Side-chain swaps in a minibinder against a predicted bacterial acetyltransferase

The target was a predicted acetyltransferase from bacteria, possibly a single domain of the protein.

Target sequence: MNDMLLRAARPYEAAALSELALRSKAHWGYDEAFLERCRAELTLRSDDVTAHRTTVAEIDGHLAGFYSLAGQAPEGELTYLYVEPDHIGSGVGRRLWQHAVDTARALGFERFTLDADPFAEDFYRRMGAVRIGLVPSGSIPGRPLPQLAYRLL

Starting minibinder, 64 residues: MDARLDREYYARLPDEEFAEELEFFFGDDATEEQLRMKAEMYGVPEERFQRLLALYRERKRRRQ

Backbone model:
Amino acid sequence: MNDMLLRAARPYEAAALSELALRSKAHWGYDEAFLERCRAELTLRSDDVTAHRTTVAEIDGHLAGFYSLAGQAPEGELTYLYVEPDHIGSGVGRRLWQHAVDTARALGFERFTLDADPFAEDFYRRMGAVRIGLVPSGSIPGRPLPQLAYRLL
Amino acid sequence: MDARLDREYYARLPDEEFAEELEFFFGDDATEEQLRMKAEMYGVPEERFQRLLALYRERKRRRQ
Repeated sequence: MNDMLLRAARPYEAAALSELALRSKAHWGYDEAFLERCRAELTLRSDDVTAHRTTVAEIDGHLAGFYSLAGQAPEGELTYLYVEPDHIGSGVGRRLWQHAVDTARALGFERFTLDADPFAEDFYRRMGAVRIGLVPSGSIPGRPLPQLAYRLL
Repeated sequence: MDARLDREYYARLPDEEFAEELEFFFGDDATEEQLRMKAEMYGVPEERFQRLLALYRERKRRRQ
């Protein structure tokens, strides 16, 4: 694995992170019409970077992935976790997850929730999250998304 | 290996910029314990942590 750095995102990176999220979503094979309907939810504004405590992973000076963690103790929400397609399966997701958990613990969260893409649910389960229900997709009418929770001990 | 790169990055980060990152994650009302837990993610030595804590508190006062 190349050297990986995790650091706070810079607000001016919002556009690059938005494009990364879209490429990551596309990796699951969704067609262009589906992705276009998701674009609004996958578009970060500069204010979102700060408000959701966005953290990036860099490999060789290039963005490899990011997460966003929102909320105030005791409850949080993991609002984004995306990995550049070229780095999927290389440990970037697990490293981002661990950094998010450590950060959530420092923030005093007792748990955080997330709305998972169905293709990503197994990843979150392997990380220790548990499905707690289904929520409607904000982007795709009628589509349920798994909602998971991770409990900090 | 990845933890070492993080430590090297934060070791070179100026204290003022590091304090800004702490504000990014916690706002201006973090407890000493919260700040310590975050700094420990990067292996920050105690002497430096005390400087960061003092700077974090000073920056809060400047905003009042």

All structures and binding effects described here were computed, and none was measured.

Round 1 tried D6Q/M41I, and the design ranked about level with the start. In the binder's first helix, D6 had made a hydrogen bond to the backbone of target L6 and a salt bridge with target R95. Glutamine kept the hydrogen bond and rested against L6, but had no charge to pair with the arginine. In the third helix, M41 had lain against target H99 and D102, while the shorter, branched isoleucine reached only D102. The losses may have been minor or offset by the new packing. The starting sequence remained the working design.

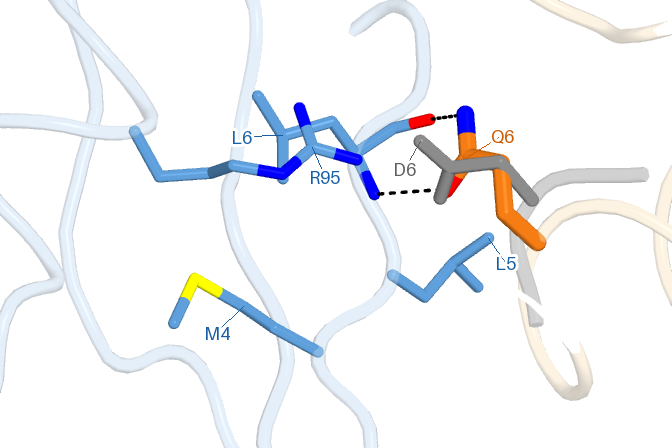
D6Q beside target M4, L5, L6 and R95, with the old side chain in gray, the new one in orange and the target's residues in blue. Throughout, dashed lines are the polar contacts of just the one model drawn; the discussion ignores those that don't recur across predictions.

Round 2 made the swap M1S, for a predicted gain. Neither methionine nor serine held a steady contact with the target from this spot at the binder's N-terminus, so the contacts did not explain the result. M1S went into the working design.

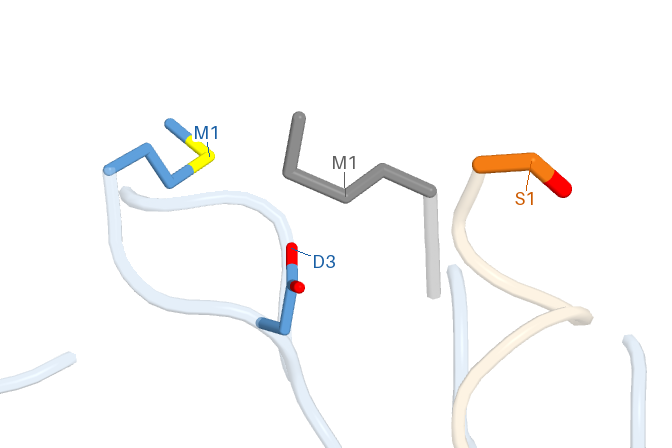
M1S with target M1 and D3.

In round 3, E21D ranked far lower. E21, in the binder's second helix, had sat against target A8, and with aspartate the complex could no longer be modelled reliably. Aspartate has the same charge but is one methylene shorter, which suggested that reach mattered here. The swap was dropped.

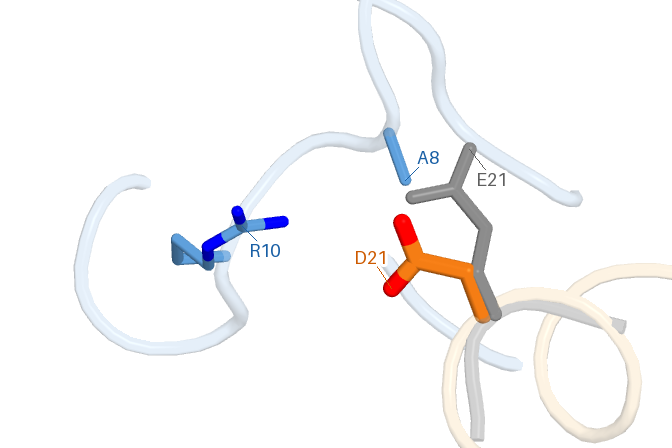
E21D with target A8 and R10.

Round 4 tested Q50R, which was predicted to bind worse. Position 50, in the binder's fourth helix, had no lasting contact with the target as either residue. The swap added a positive charge, but nothing at the interface accounted for the loss. Q50 stayed.

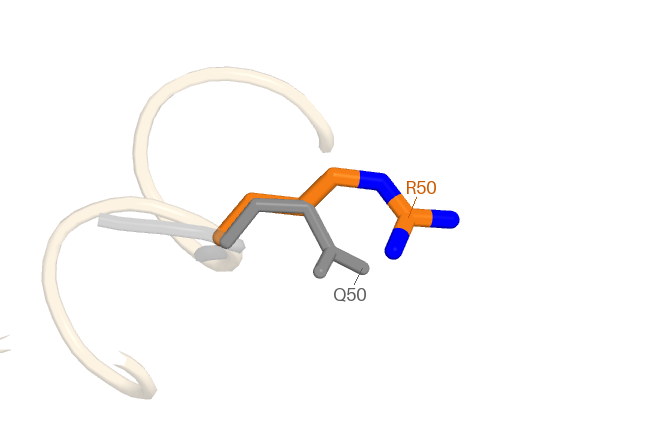
Q50R, with no target residue close enough to be drawn.

Round 5 combined A11G/F25Y and was predicted to stabilize the complex. Position 11, in the binder's first helix, stayed clear of steady target contact before and after. In the second helix, F25 had nestled among target A8, R53 and T103, with a backbone hydrogen bond to R53. Tyrosine kept all of this and added a hydrogen bond to target T55, as a ring tipped with a hydroxyl can. That bond was a plausible source of the gain, though this round could not separate the two swaps. Both were carried forward.

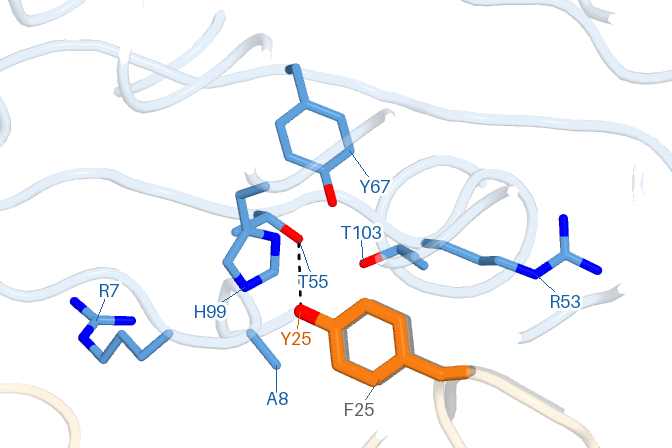
F25Y among target R7, A8, R53, T55, Y67, H99 and T103.

With D2A/F24D, round 6 gave a large predicted loss. D2, in the binder's N-terminal loop, had formed a salt bridge with target R94 and a backbone hydrogen bond to R95, whereas alanine only grazed target M4 and R95. The ring of F24, in the second helix, had covered target A8, V49, T50, R53 and T54, and aspartate retained only T50. Elsewhere, binder Y10 gained a hydrogen bond to the backbone of target A8 while binder E21 lost its own. Removing a charge pair and stripping a broad patch of packing could each have been costly. Neither swap was kept.

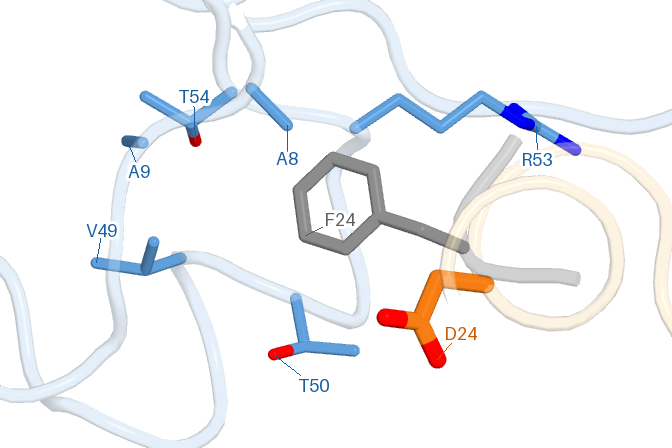
F24D with target A8, A9, V49, T50, R53 and T54.

Round 7 introduced E21I and was predicted to destabilize the complex severely. In the working design, E21 both touched target A8 and hydrogen-bonded to its backbone. Isoleucine, whose side chain cannot form such a bond, made no steady contact, and binder M41 also came away from target H99. Together with the aspartate result, this suggested a need for both length and a polar tip. E21 was retained.

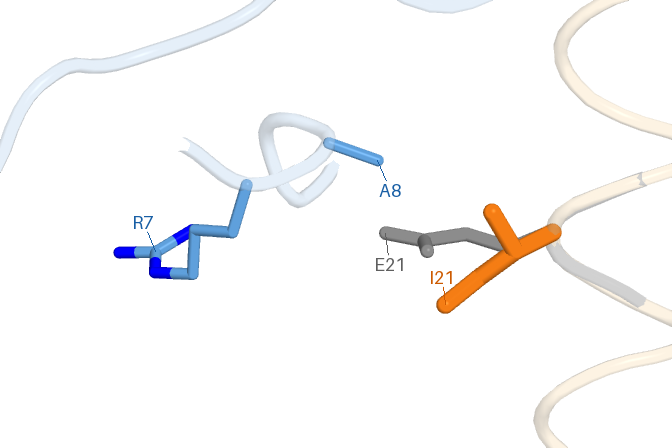
E21I with target R7 and A8.

In round 8, D6N/Y9K ranked much lower. Binder D6 had engaged the backbone of target L6 and the charge of R95, and binder Y9, a turn along the first helix, had lain across target L5 and R7. The variant had no dependable bound arrangement, so its contacts could not be read. Asparagine removed a negative charge, and lysine put a positive one where a ring had met an arginine. Since D6 had lost its charge in round 1 without a net penalty, Y9K was the likelier cause, but it was not tested alone. Both were discarded.

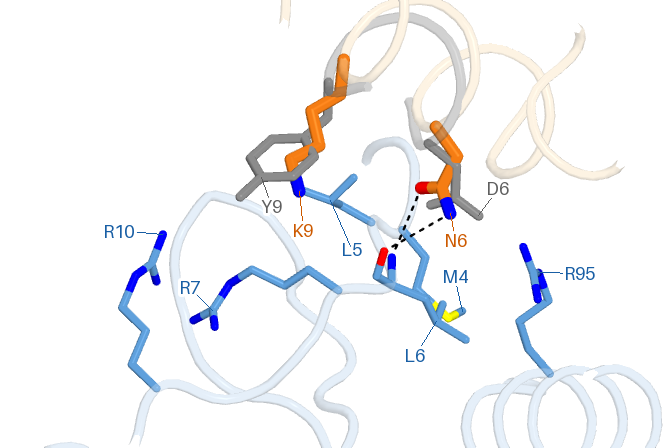
D6N/Y9K with target M4, L5, L6, R7, R10 and R95.

The swap in round 9 was Y42F, a predicted loss. Y42, in the binder's third helix, had hydrogen-bonded to target H99. Phenylalanine lacks the hydroxyl and kept no steady hold on the target, so the value of this residue seemed to lie in its polar tip. The working design kept Y42.

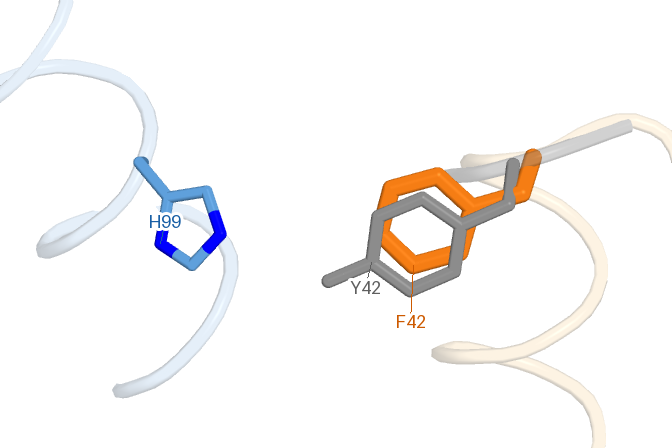
Y42F with target H99.

Round 10 paired D6Y/Y25D, and the design was predicted to bind far worse. No trustworthy model of the complex emerged. Tyrosine put a bulky neutral ring where binder D6 had bonded to target L6 and R95. Aspartate removed the ring with which binder Y25 had met target A8, R53 and T103, and was probably too short to reach T55. Either change could have unseated the binder, and neither was adopted.

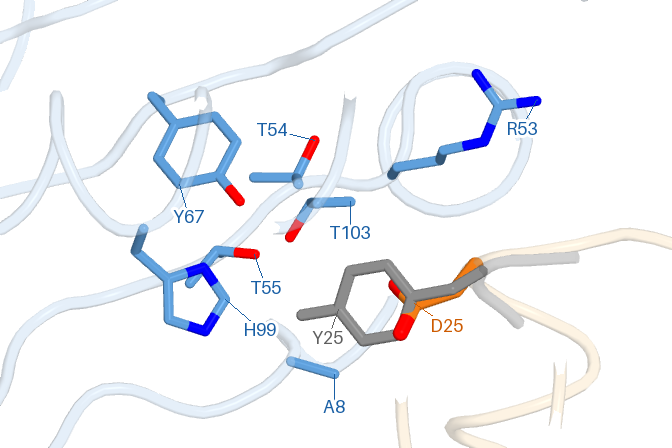
Y25D among target A8, R53, T54, T55, Y67, H99 and T103.

Round 11 made the reversion Y25F, which ranked far below the working design. Phenylalanine preserved the packing against target A8, R53 and T103 and the backbone hydrogen bond to R53, losing only the bond to T55. With binder G11 still in place, this isolated the hydroxyl and supported the inference that it had contributed to the gain in round 5. Y25 stayed.

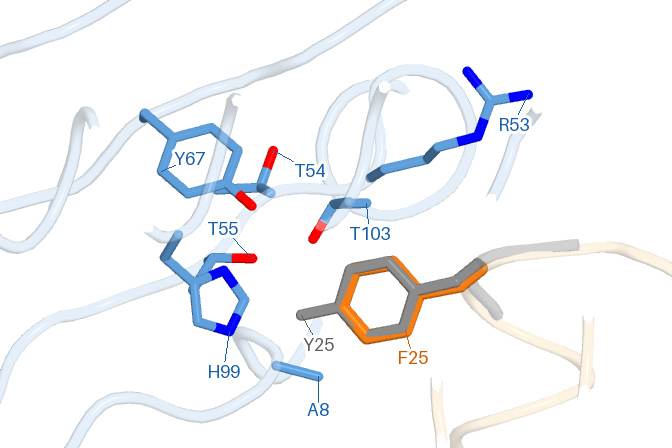
Y25F among target A8, R53, T54, T55, Y67, H99 and T103.

Round 12 tried E21D again, now alongside G11 and Y25 in the binder, and it was predicted to destabilize the complex. The penalty was less severe than in round 3. Aspartate merely brushed target A8 and missed the hydrogen bond to its backbone. Binder Y9 also lost touch with target R7, and binder K38 lost its hydrogen bond to target T103, so the shorter side chain may have shifted how the whole binder sat. Glutamate was kept.

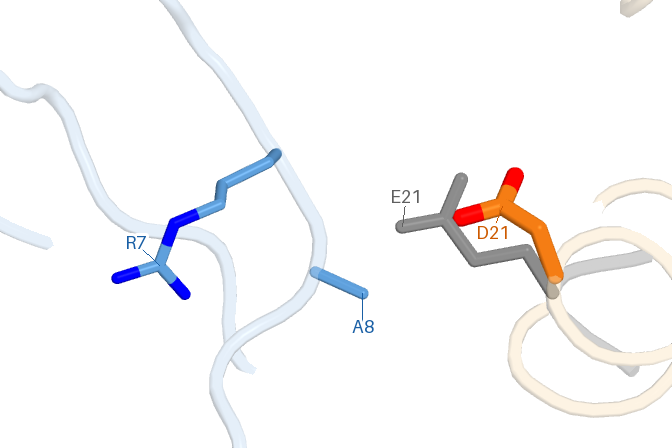
E21D with target R7 and A8.

In round 13, F24Y ranked lower. Tyrosine still lay against target A8, T50, R53 and T54, but exchanged the packing against V49 for hydrogen bonds to the backbones of V49 and T54. A hydroxyl gives up water when it is buried, and the new bonds may not have repaid that cost and the lost nonpolar contact. The addition that helped at neighboring binder position 25 did not help here, and F24 remained.

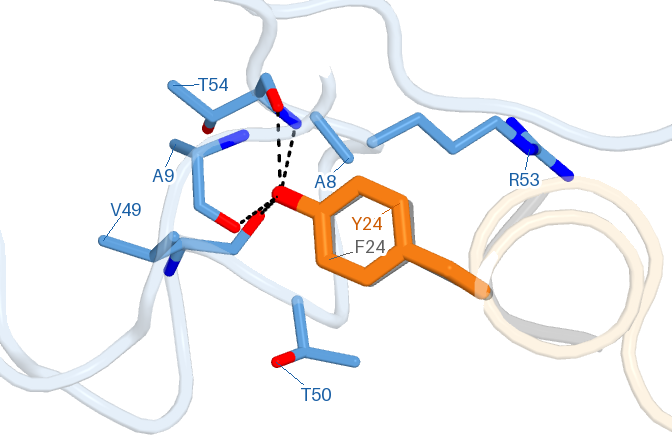
F24Y with target A8, A9, V49, T50, R53 and T54.

Round 14 applied L5I/Y9F to the first helix, with a large predicted loss. Binder L5 had rested on target D3, M4 and L5, and isoleucine, which branches closer to the backbone, no longer met M4. Binder Y9 had spanned target L5 and R7, and phenylalanine met only L5. Both conservative swaps thinned the packing along the target's N-terminal stretch, and their shares of the loss could not be told apart. Both were set aside.

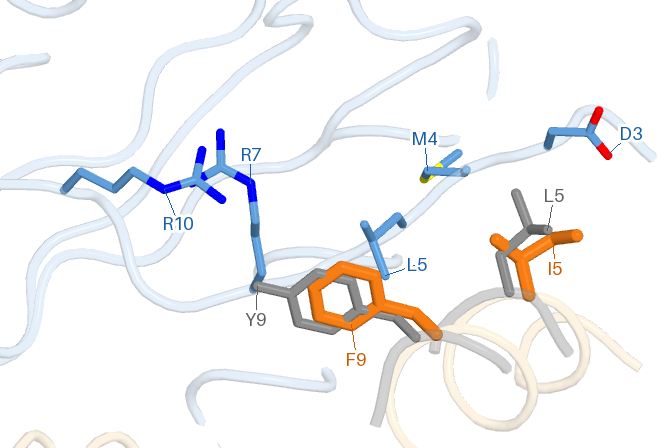
L5I/Y9F with target D3, M4, L5, R7 and R10.

For round 15 the swap was E21K, predicted to bind much worse. The binder no longer settled into a well-defined position on the target. Lysine is long and polar, but it cannot accept a hydrogen bond as glutamate presumably did from the backbone of target A8, and its charge may have been unwelcome near target R7. A need for a long acceptor fitted the aspartate, isoleucine and lysine results alike. E21 stayed.

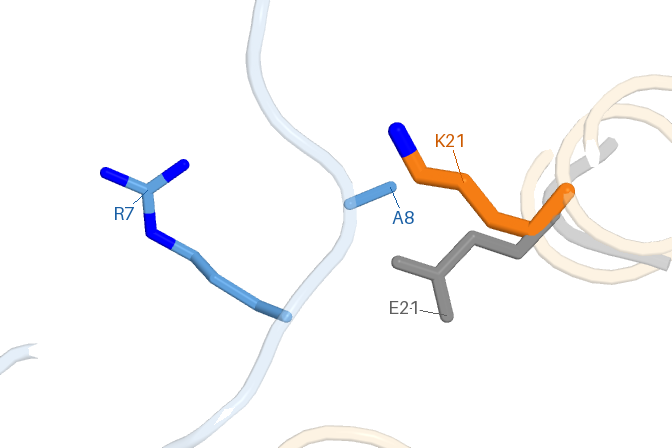
E21K with target R7 and A8.

Round 16 tested F26M, and the design ranked higher. From the binder's second helix, methionine lay against target A106 and L107 just as phenylalanine had. The change showed next door, where binder Y25 gained a hydrogen bond to the backbone of target A8 and a contact with H99. The slimmer, more flexible side chain may have let the helix settle more snugly while still covering the nonpolar patch. F26M was carried forward.

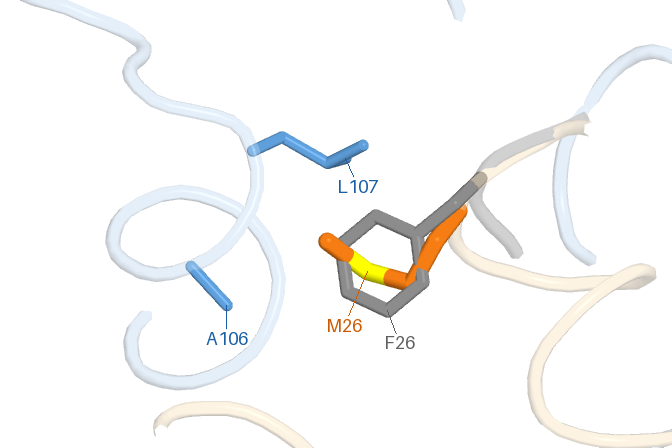
F26M with target A106 and L107.

That working design, carrying M1S/A11G/F25Y/F26M, was the best of the run. It ranked far higher than the start, and its interface was predicted with confidence.

Final sequence: SDARLDREYYGRLPDEEFAEELEFYMGDDATEEQLRMKAEMYGVPEERFQRLLALYRERKRRRQ

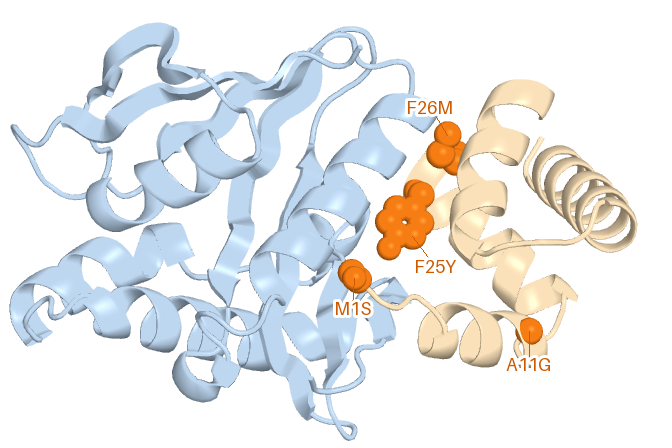
The whole final complex, with the target in pale blue, the binder in pale orange and the side chains that differ from the start as orange spheres.

For this target, the predictions favored a binder anchored by its second helix. They preferred glutamate at binder position 21 to reach the backbone of target A8, and phenylalanine at 24 to cover target A8, V49, T50, R53 and T54. At 25 they favored tyrosine, with its ring against target A8 and R53 and its hydroxyl bonded to T55, and at 26 a flexible, nonpolar methionine against target A106 and L107.

On either side of that core, the modelled interface relied on binder L5 and Y9 along the target's N-terminal stretch and on binder Y42 bonded to target H99, though L5 and Y9 were only changed in paired swaps. Binder D6 paired with target R95 and binder M41 lay against target H99 and D102, but glutamine and isoleucine together were tolerated there. Binder Q34, M37 and K38 also met the target between T103 and L107 and were never varied.

The predictions argued against a shorter, nonpolar or positive side chain at binder position 21, against adding a hydroxyl at 24, and against removing one at 25 or 42. Designs that replaced the ring at 9, 24 or 25 with a charged residue also ranked far lower, each time alongside a second swap.